# Reading a minibinder's interface with thioredoxin, swap by swap

The target is bacterial thioredoxin.

Target sequence: MGALSVNSDNFDCEVLKCSKPVIVDFWASWCGPCMRLSPIIDEIADELSDKVKIVKVNTEENPSINTQYNVLSIPTLILFKNGKMIDSMIGVSSKKNISDWILSII

Starting binder sequence: SAAIEAEAERFAQQAIEQISKVNGIPVSKLEAAYEKNKRKMKAEGAEAVLAALKKSDDLEEQNMHFMMSTIVAAKKKLAQ

Predicted complex (target, then binder):
């Protein structure tokens, strides 16, 4: 199934107003590391679907979101909880490191 | 306004530092590229400069496109 794609039109509803913790994967098609991370994010989204919602935002299509949440480079994962940015992970990491990071903060 | 420009410069400096760390591009090189592209935007318009950066296969220019398109969009929204 993988992670849901979100844009500026539905970010509030899908991320900020979600009752579960939400991880947002900020990416772009030119970003090689983002493309390598994408299938890993999809696997985690399926495996942890009962604990966390994971979504993807294409930064090329949604540049104003980048400044709103201080996304300074990609790939970047941001955790939102109760409508608030709680933590972030910058750059590429292993599936295990990402899963452990998510589970340690939800 | 002057406040919007100051905020844009703060975002740009923070982005340059993180892009440098993540991609291994020297800060001074990114700073020079940022200043060069700001001058080009003043002369040629933001759309033309962003379009040229978007088409590039060069990693530095791709990250510059990310950073500058983000700034342009943010300024446009604040001006509304």
């Amino acid at each position: 199934m993988g992670a849901l794609s979100v844009n500026s039109d539905n970010f509030d509803c899908e991320v900020l107003k979600c009752s579960k913790p939400v991880i947002v994967d900020f990416w772009a098609s030119w970003c090689g590391p983002c493309m390598r991370l994408s299938p890993i994010i999809d696997e985690i989204a399926d495996e942890l679907s009962d604990k966390v919602k994971i979504v993807k935002v294409n930064t090329e299509e949604n540049p104003s979101i980048n400044t709103q949440y201080n996304v300074l480079s990609i790939p970047t994962l941001i955790l939102f909880k109760n409508g608030k940015m709680i933590d972030s992970m910058i750059g590429v990491s292993s599936k295990k490191n990402i899963s452990d990071w998510i589970l340690s903060i939800i | 306004s002057a406040a919007i420009e100051a905020e844009a410069e703060r975002f740009a400096q923070q982005a340059i530092e993180q892009i440098s760390k993540v991609n291994g591009i020297p800060v001074s090189k990114l700073e020079a590229a940022y200043e060069k592209n700001k001058r080009k935007m003043k002369a040629e318009g933001a759309e033309a400069v962003l379009a040229a950066l978007k088409k590039s296969d060069d990693l530095e220019e791709q990250n510059m496109h990310f950073m500058m398109s983000t700034i342009v969009a943010a300024k446009k929204k604040l001006a509304q």

However plausible they look, the structures and binding effects described here are computed predictions, not measurements.

## 1. I19M

Should we worry that I19M might wreck binding? Yes, binding is predicted to worsen, so the starting design remains the incumbent, our best so far. In the binder's first helix, I19 only grazes target L72 and S73, yet with methionine the binder has no reliable docked position. So light a contact does not explain the loss.

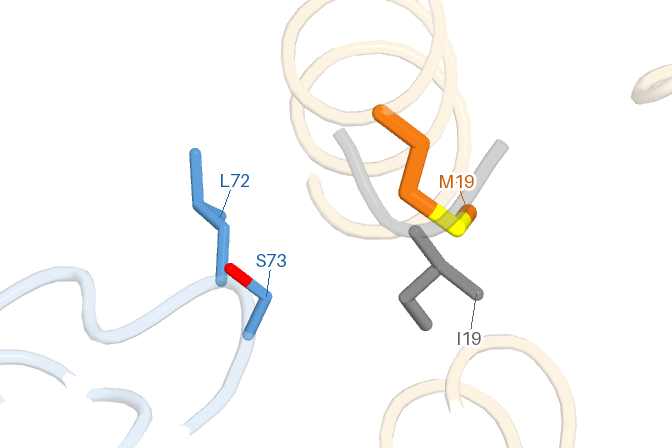
I19M beside target L72 and S73, with the old side chain gray, the new one orange and the target's residues blue. These views use one predicted model apiece and draw its polar contacts as dashes; the text goes by what most predictions agree on, which may be fewer bonds.

## 2. Q18Y

Is the Q18Y mutant an improvement over the incumbent? No, it is a predicted step backward. Binder Q18, in helix 1, rests against target L72 and I90 and hydrogen-bonds to S73. Tyrosine yields no convincing complex, perhaps because its rigid ring cannot reproduce that mix of packing and hydrogen bonding.

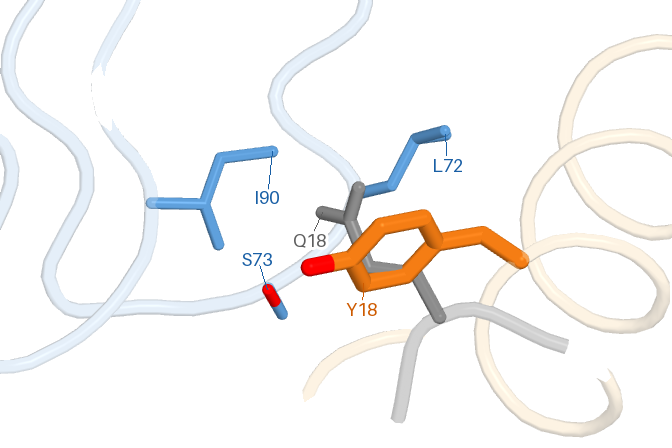
Q18Y with target L72, S73 and I90.

## 3. N63Y

Would N63Y help or hurt the interaction? Neither, really: predicted binding is about the same, and the incumbent stays. N63, in binder helix 4, just brushes target W30. Tyrosine lies against target W30 and S73 and hydrogen-bonds to the I74 backbone, while binder L59 and A73 pick up target W30 and S64, respectively. Extra contacts need not make a better design.

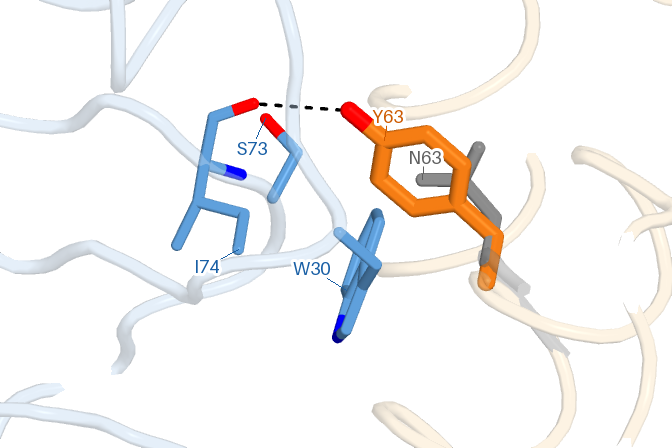
N63Y with target W30, S73 and I74.

## 4. K54G, F66D and A74E

Do K54G, F66D and A74E give better affinity than the incumbent has? No, predicted affinity is far poorer. Binder K54, in helix 3, and A74, in helix 4, only skim target E60 and T67, respectively. Binder F66, also in helix 4, nestles among target W30, T59, N66 and V71 through I74.

The mutant has no dependable fit. Putting a charge in the ring's largely nonpolar site is the likeliest cause, though the swaps cannot be judged separately.

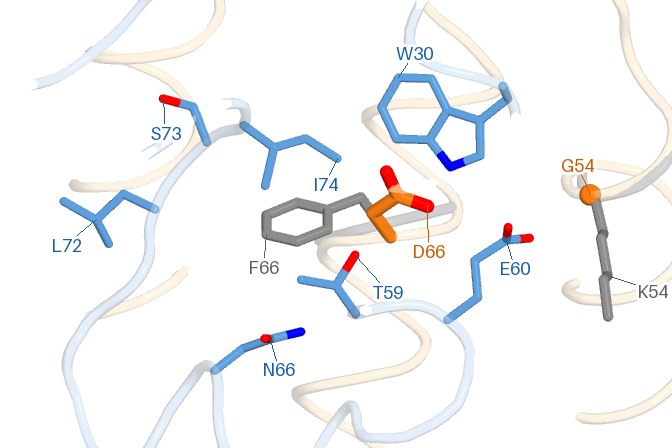
F66D and K54G laid onto the earlier design's pose, with target residues including W30, E60 and I74.

## 5. N63V

What happens to affinity when N63V is introduced? Predicted affinity rises sharply, and this mutant becomes the incumbent. Valine packs against target W30, which asparagine hardly reached, and a compact nonpolar group plausibly suits that indole ring.

The interface shifts elsewhere too. Binder I19 and V22 now press on target S73, and binder N23 hydrogen-bonds to the target's I74 backbone. Binder F11, Q14 and F66 give up their packing against target T67, L72 and N66, respectively.

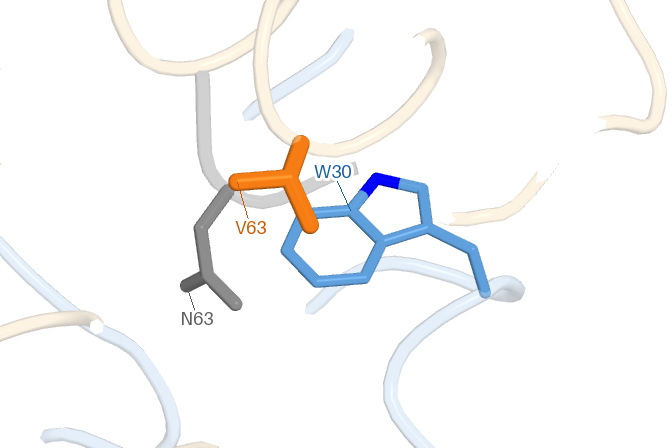
N63V beside target W30.

## 6. F66Q

Could you tell whether the F66Q mutant gains or loses affinity? It is predicted to lose a great deal. The incumbent's F66 sits among target W30, T59, L72, S73 and I74. Glutamine gives no credible docking, probably because a flexible amide cannot replace a broad hydrophobic face.

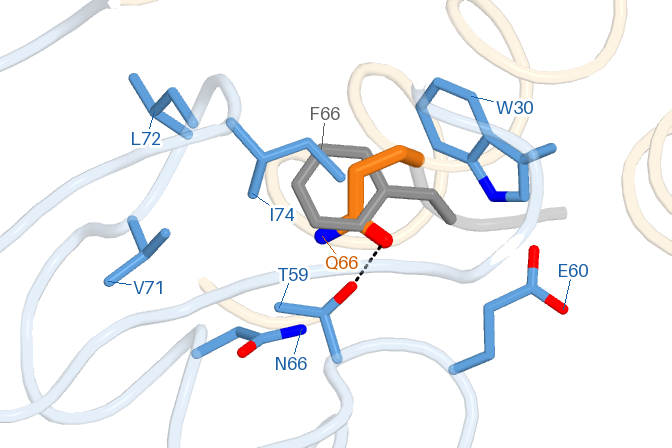
F66Q amid target residues including W30, T59, L72 and I74.

## 7. Q18D, N23D and Q62K

Is there reason to fear for binding with Q18D, N23D and Q62K? Yes, it is expected to worsen greatly. Binder Q18 packs against target L72, S73 and I90 and hydrogen-bonds to S73, backbone included, whereas the shorter aspartate only skims L72 and S73. Binder position 23 trades its bond to the target's I74 backbone for a faint touch on P33.

In binder helix 4, lysine 62 keeps glutamine's contact with target W30, and binder Q14 regains target L72. The lost helix 1 hydrogen bonds seem the best explanation, though no swap is isolated.

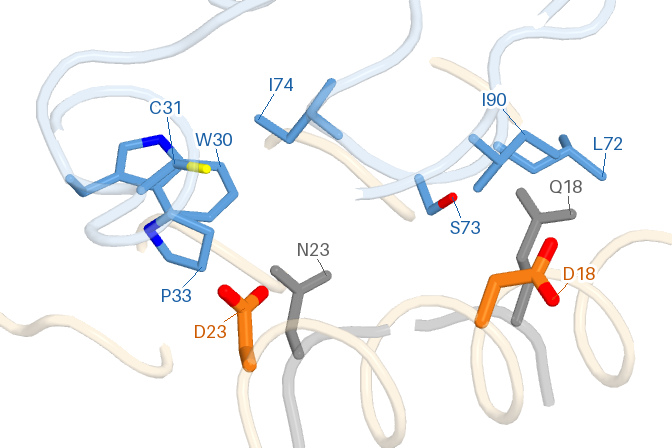
Q18D and N23D with target residues including P33, L72, S73 and I74.

## 8. S69Y

Does the S69Y mutant improve on the incumbent? No, it is a long step backward in predicted binding. The small S69 of binder helix 4 sits against target P63. With tyrosine no clear binding arrangement emerges, which suggests there is too little room for a ring.

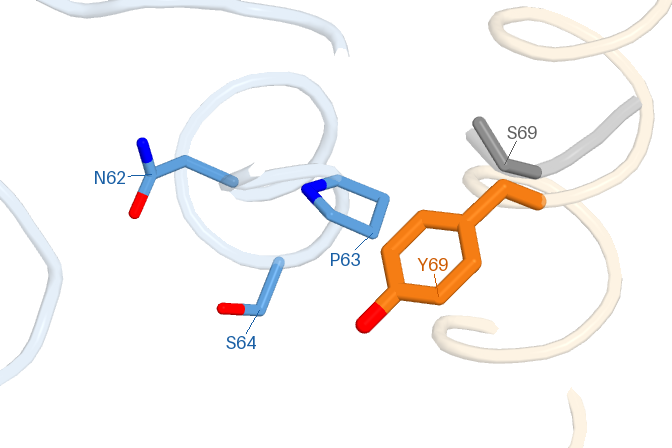
S69Y laid onto the earlier design's pose, beside target N62, P63 and S64.

## 9. A15V, T70N and A74Y

Would A15V, T70N and A74Y together help or hurt? They are predicted to hurt badly. Binder A15, in helix 1, meets target L72, and binder A74 grazes target T67. Binder T70, in helix 4, both packs against and hydrogen-bonds to target N66 and T67. The mutant cannot be placed with confidence. Disturbing the threonine's network may be responsible, but so may the added bulk at either alanine.

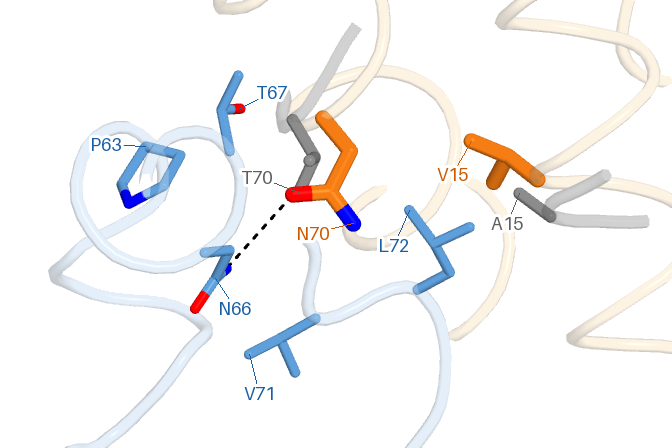
T70N and A15V with target P63, N66, T67, V71 and L72.

## 10. F66N

Does F66N give this binder better affinity? No, its computed affinity is much poorer. The ring that spanned target W30, T59 and L72 through I74 becomes a short amide, and no trustworthy complex results. As with glutamine, a polar group seems unable to fill this hollow.

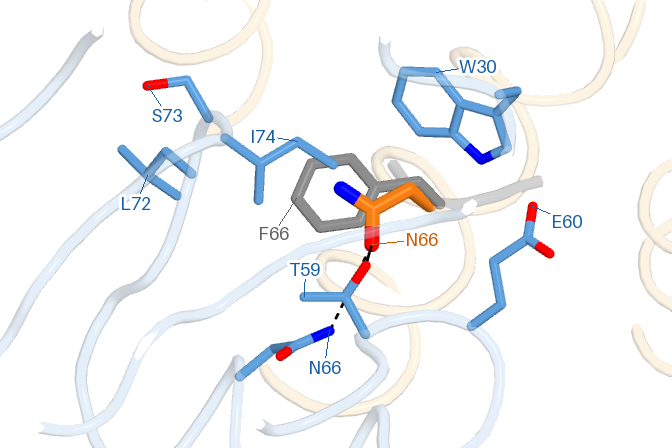
F66N amid target residues including W30, T59, L72 and I74.

## 11. V63Q

What becomes of affinity with V63Q? It falls steeply in the prediction. Glutamine keeps the contact with target W30 and adds a hydrogen bond to the I74 backbone, while binder V22 reaches target I90. However, binder Q18 stops packing against target L72 and S73, and binder I19 against S73. The longer polar side chain may win its bond at the expense of helix 1's fit.

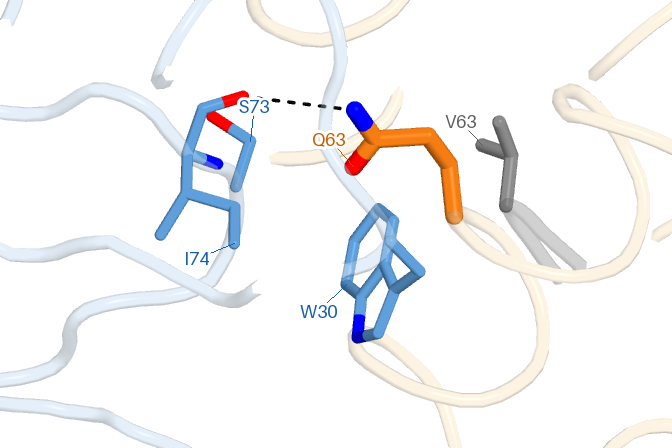
V63Q with target W30, S73 and I74, the old binder laid onto the new pose.

## 12. S69M

Would you say the S69M mutant loses or gains affinity? It loses heavily, according to the prediction. Serine fits against target P63, whereas methionine leaves the binder's placement uncertain. Even a flexible, nonpolar side chain appears too large here.

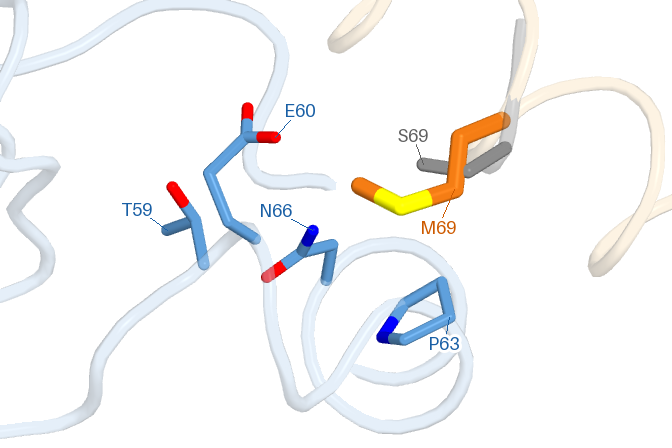
S69M with target T59, E60, P63 and N66.

## 13. V22I, F66S and A74Y

Should V22I, F66S and A74Y make us nervous about binding? Yes, it is predicted to become far weaker. In the incumbent, V22 leans on target S73, A74 brushes target T67, and F66 fills the site between target W30 and L72. The mutant finds no settled position. Losing the ring is the natural suspect, given the single swaps there, but the other changes may contribute.

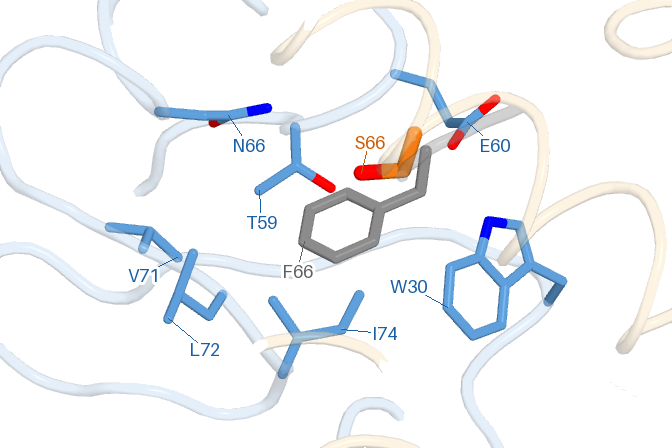
F66S laid onto the earlier design's pose, with target residues including W30, T59, L72 and I74.

## 14. Q62M

Is the Q62M mutant a better binder than the incumbent? No, it is a major predicted setback. Binder Q62 lies against target W30, and methionine gives no reliable complex. Methionine usually pairs well with aromatic rings, so the contacts leave this result unexplained.

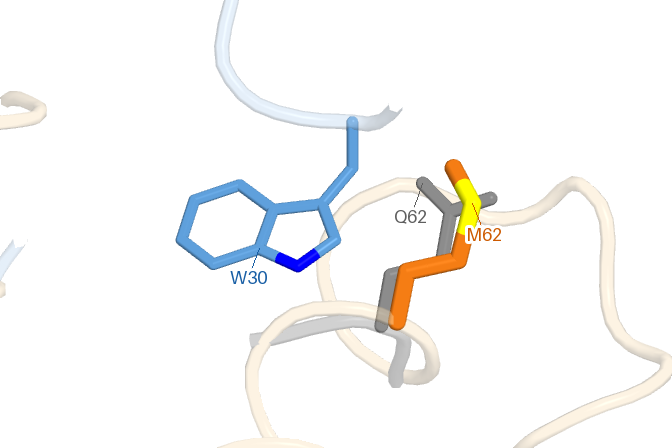
Q62M beside target W30.

## 15. S69E

Does S69E help the interaction or hurt it? It is expected to hurt severely. Glutamate brings length and charge to the spot where serine meets target P63, near target E60, and no convincing docking remains. Charge repulsion may contribute, but size is what glutamate shares with tyrosine and methionine, so crowding is the simpler inference.

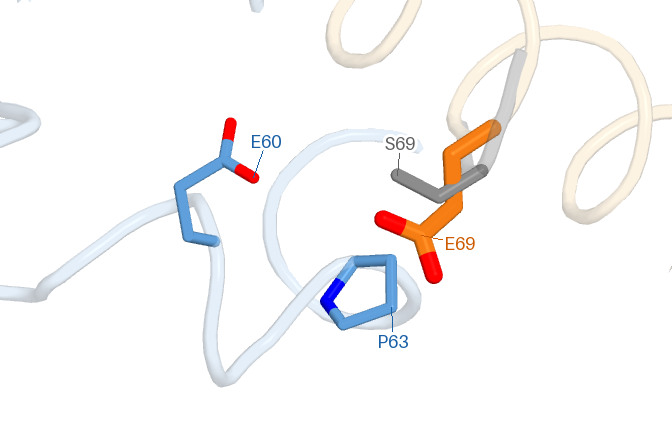
S69E with target E60 and P63.

## 16. F11L, F66Y and K77M

Do F11L, F66Y and K77M improve on the incumbent's affinity? No, modelled affinity is far poorer. Binder F11, in helix 1, rests on target L72, while binder K77, in helix 4, scarcely reaches target Q68. Tyrosine at binder position 66 adds a hydroxyl to a ring already surrounded by target W30, T59 and L72 through I74. The mutant has no clear docked position. The hydroxyl may not fit, though the accompanying swaps prevent a firm verdict.

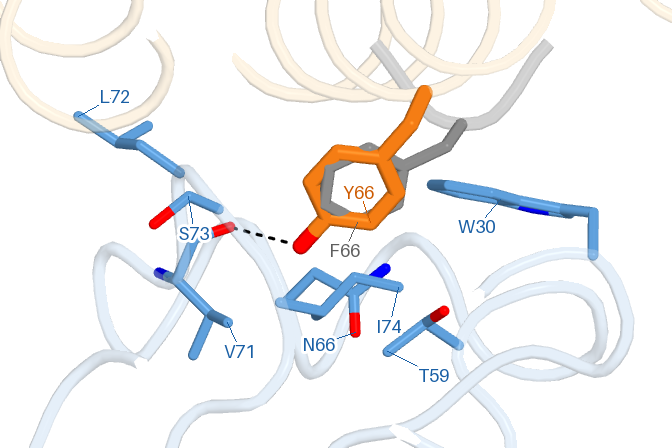
F66Y amid target residues including W30, T59, L72 and I74.

## 17. A15M

How does affinity respond when A15M is introduced? Predicted affinity rises greatly, and this mutant, which also carries V63, becomes the incumbent. Both alanine and methionine touch target L72, and binder T70 loses its packing against target T67. With no new partner to explain the gain, a reasonable guess is that the longer, flexible side chain covers the leucine more fully.

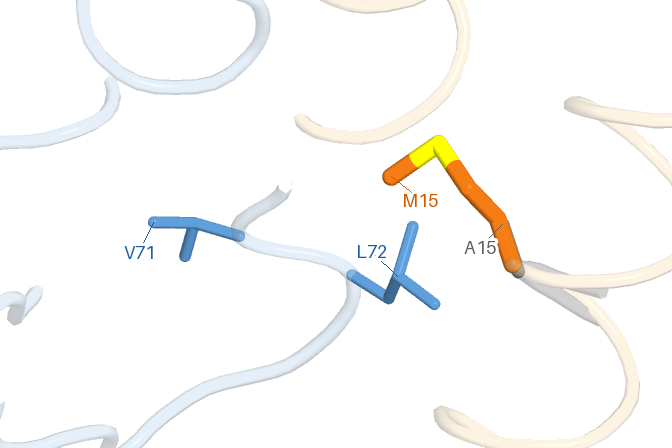
A15M beside target V71 and L72.

## 18. E60V, Q62K and A74L

Can you tell whether E60V, Q62K and A74L bring a loss or a gain in affinity? They bring a predicted gain, and all three pass into the new incumbent. In binder helix 4, L74 packs against target T67, which alanine only grazed. Binder K62 meets target W30 as glutamine did, and binder position 60 has no lasting target contact before or after.

Binder Q14 and T70 recover their packing against target L72 and T67, respectively, while binder H65 loses a hydrogen bond to target E60. Leucine's reach is an appealing explanation, but the credit belongs to the set.

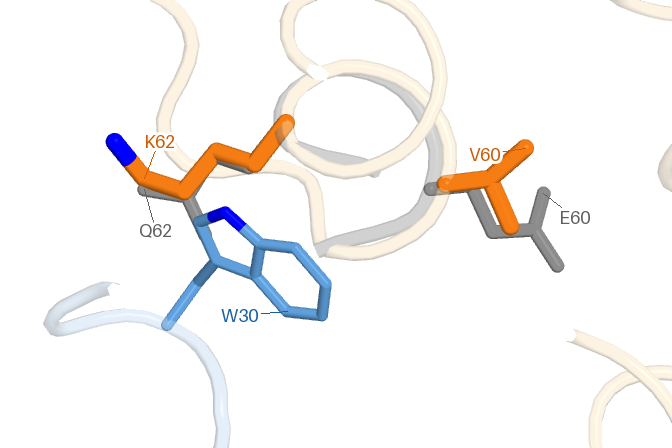
Q62K and E60V, shown with target W30.

## 19. F11R, M15V and H65M

Need we worry that F11R, M15V and H65M might spoil binding? Yes, it is predicted to worsen greatly, and the incumbent stays. Binder position 11 exchanges packing against target L72 for a hydrogen bond to target N70. Binder V15 still touches target L72, with a shorter side chain, and binder M65, in helix 4, only skims target E60, where histidine packed.

Binder Q18 and F66 also lose target I90 and I74, respectively, and binder K54 loses its salt bridge to target E61. Thinner nonpolar cover over target L72 may matter, though no single swap can be blamed.

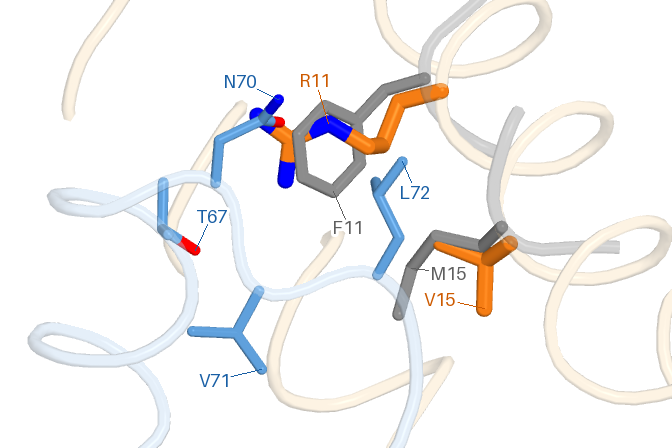
F11R and M15V with target T67, N70, V71 and L72.

## What this target wants from a binder

The best design overall carries A15M, E60V, Q62K, N63V and A74L, and is predicted to bind far better than the start.

Final binder sequence: SAAIEAEAERFAQQMIEQISKVNGIPVSKLEAAYEKNKRKMKAEGAEAVLAALKKSDDLVEKVMHFMMSTIVALKKKLAQ

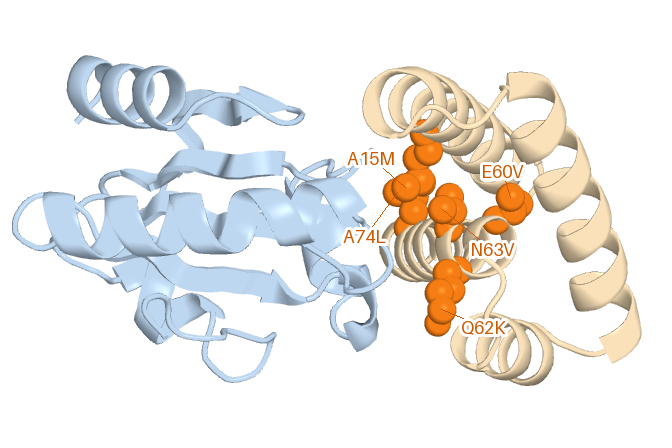
The whole final complex, with the target pale blue, the binder pale orange and the side chains that differ from the start as orange spheres.

The predictions favor a nonpolar core around target W30 and L72. Phenylalanine at binder position 66 spans both, compact valine at 63 meets the tryptophan, and methionine at 15 joins F11 over the leucine. The valine and methionine each bring a large predicted gain as single swaps. Binder L59 and K62 also flank target W30, and binder L74 reaches target T67, although K62 and L74 are supported only as a set with V60.

Around that core, the predictions favor keeping well-placed polar groups. Binder Q18 hydrogen-bonds to target S73, binder N23 to the target's I74 backbone, and binder T70 to target N66 and T67, while binder K54 pairs with target E61. Binder position 69 does best as a small serine against target P63.

They disfavor polar replacements for binder F66, larger side chains at 69, tyrosine at 18, methionine at 19 or 62, and glutamine in place of valine at 63. More broadly, they give no reason to pursue a new hydrogen bond when it costs existing packing.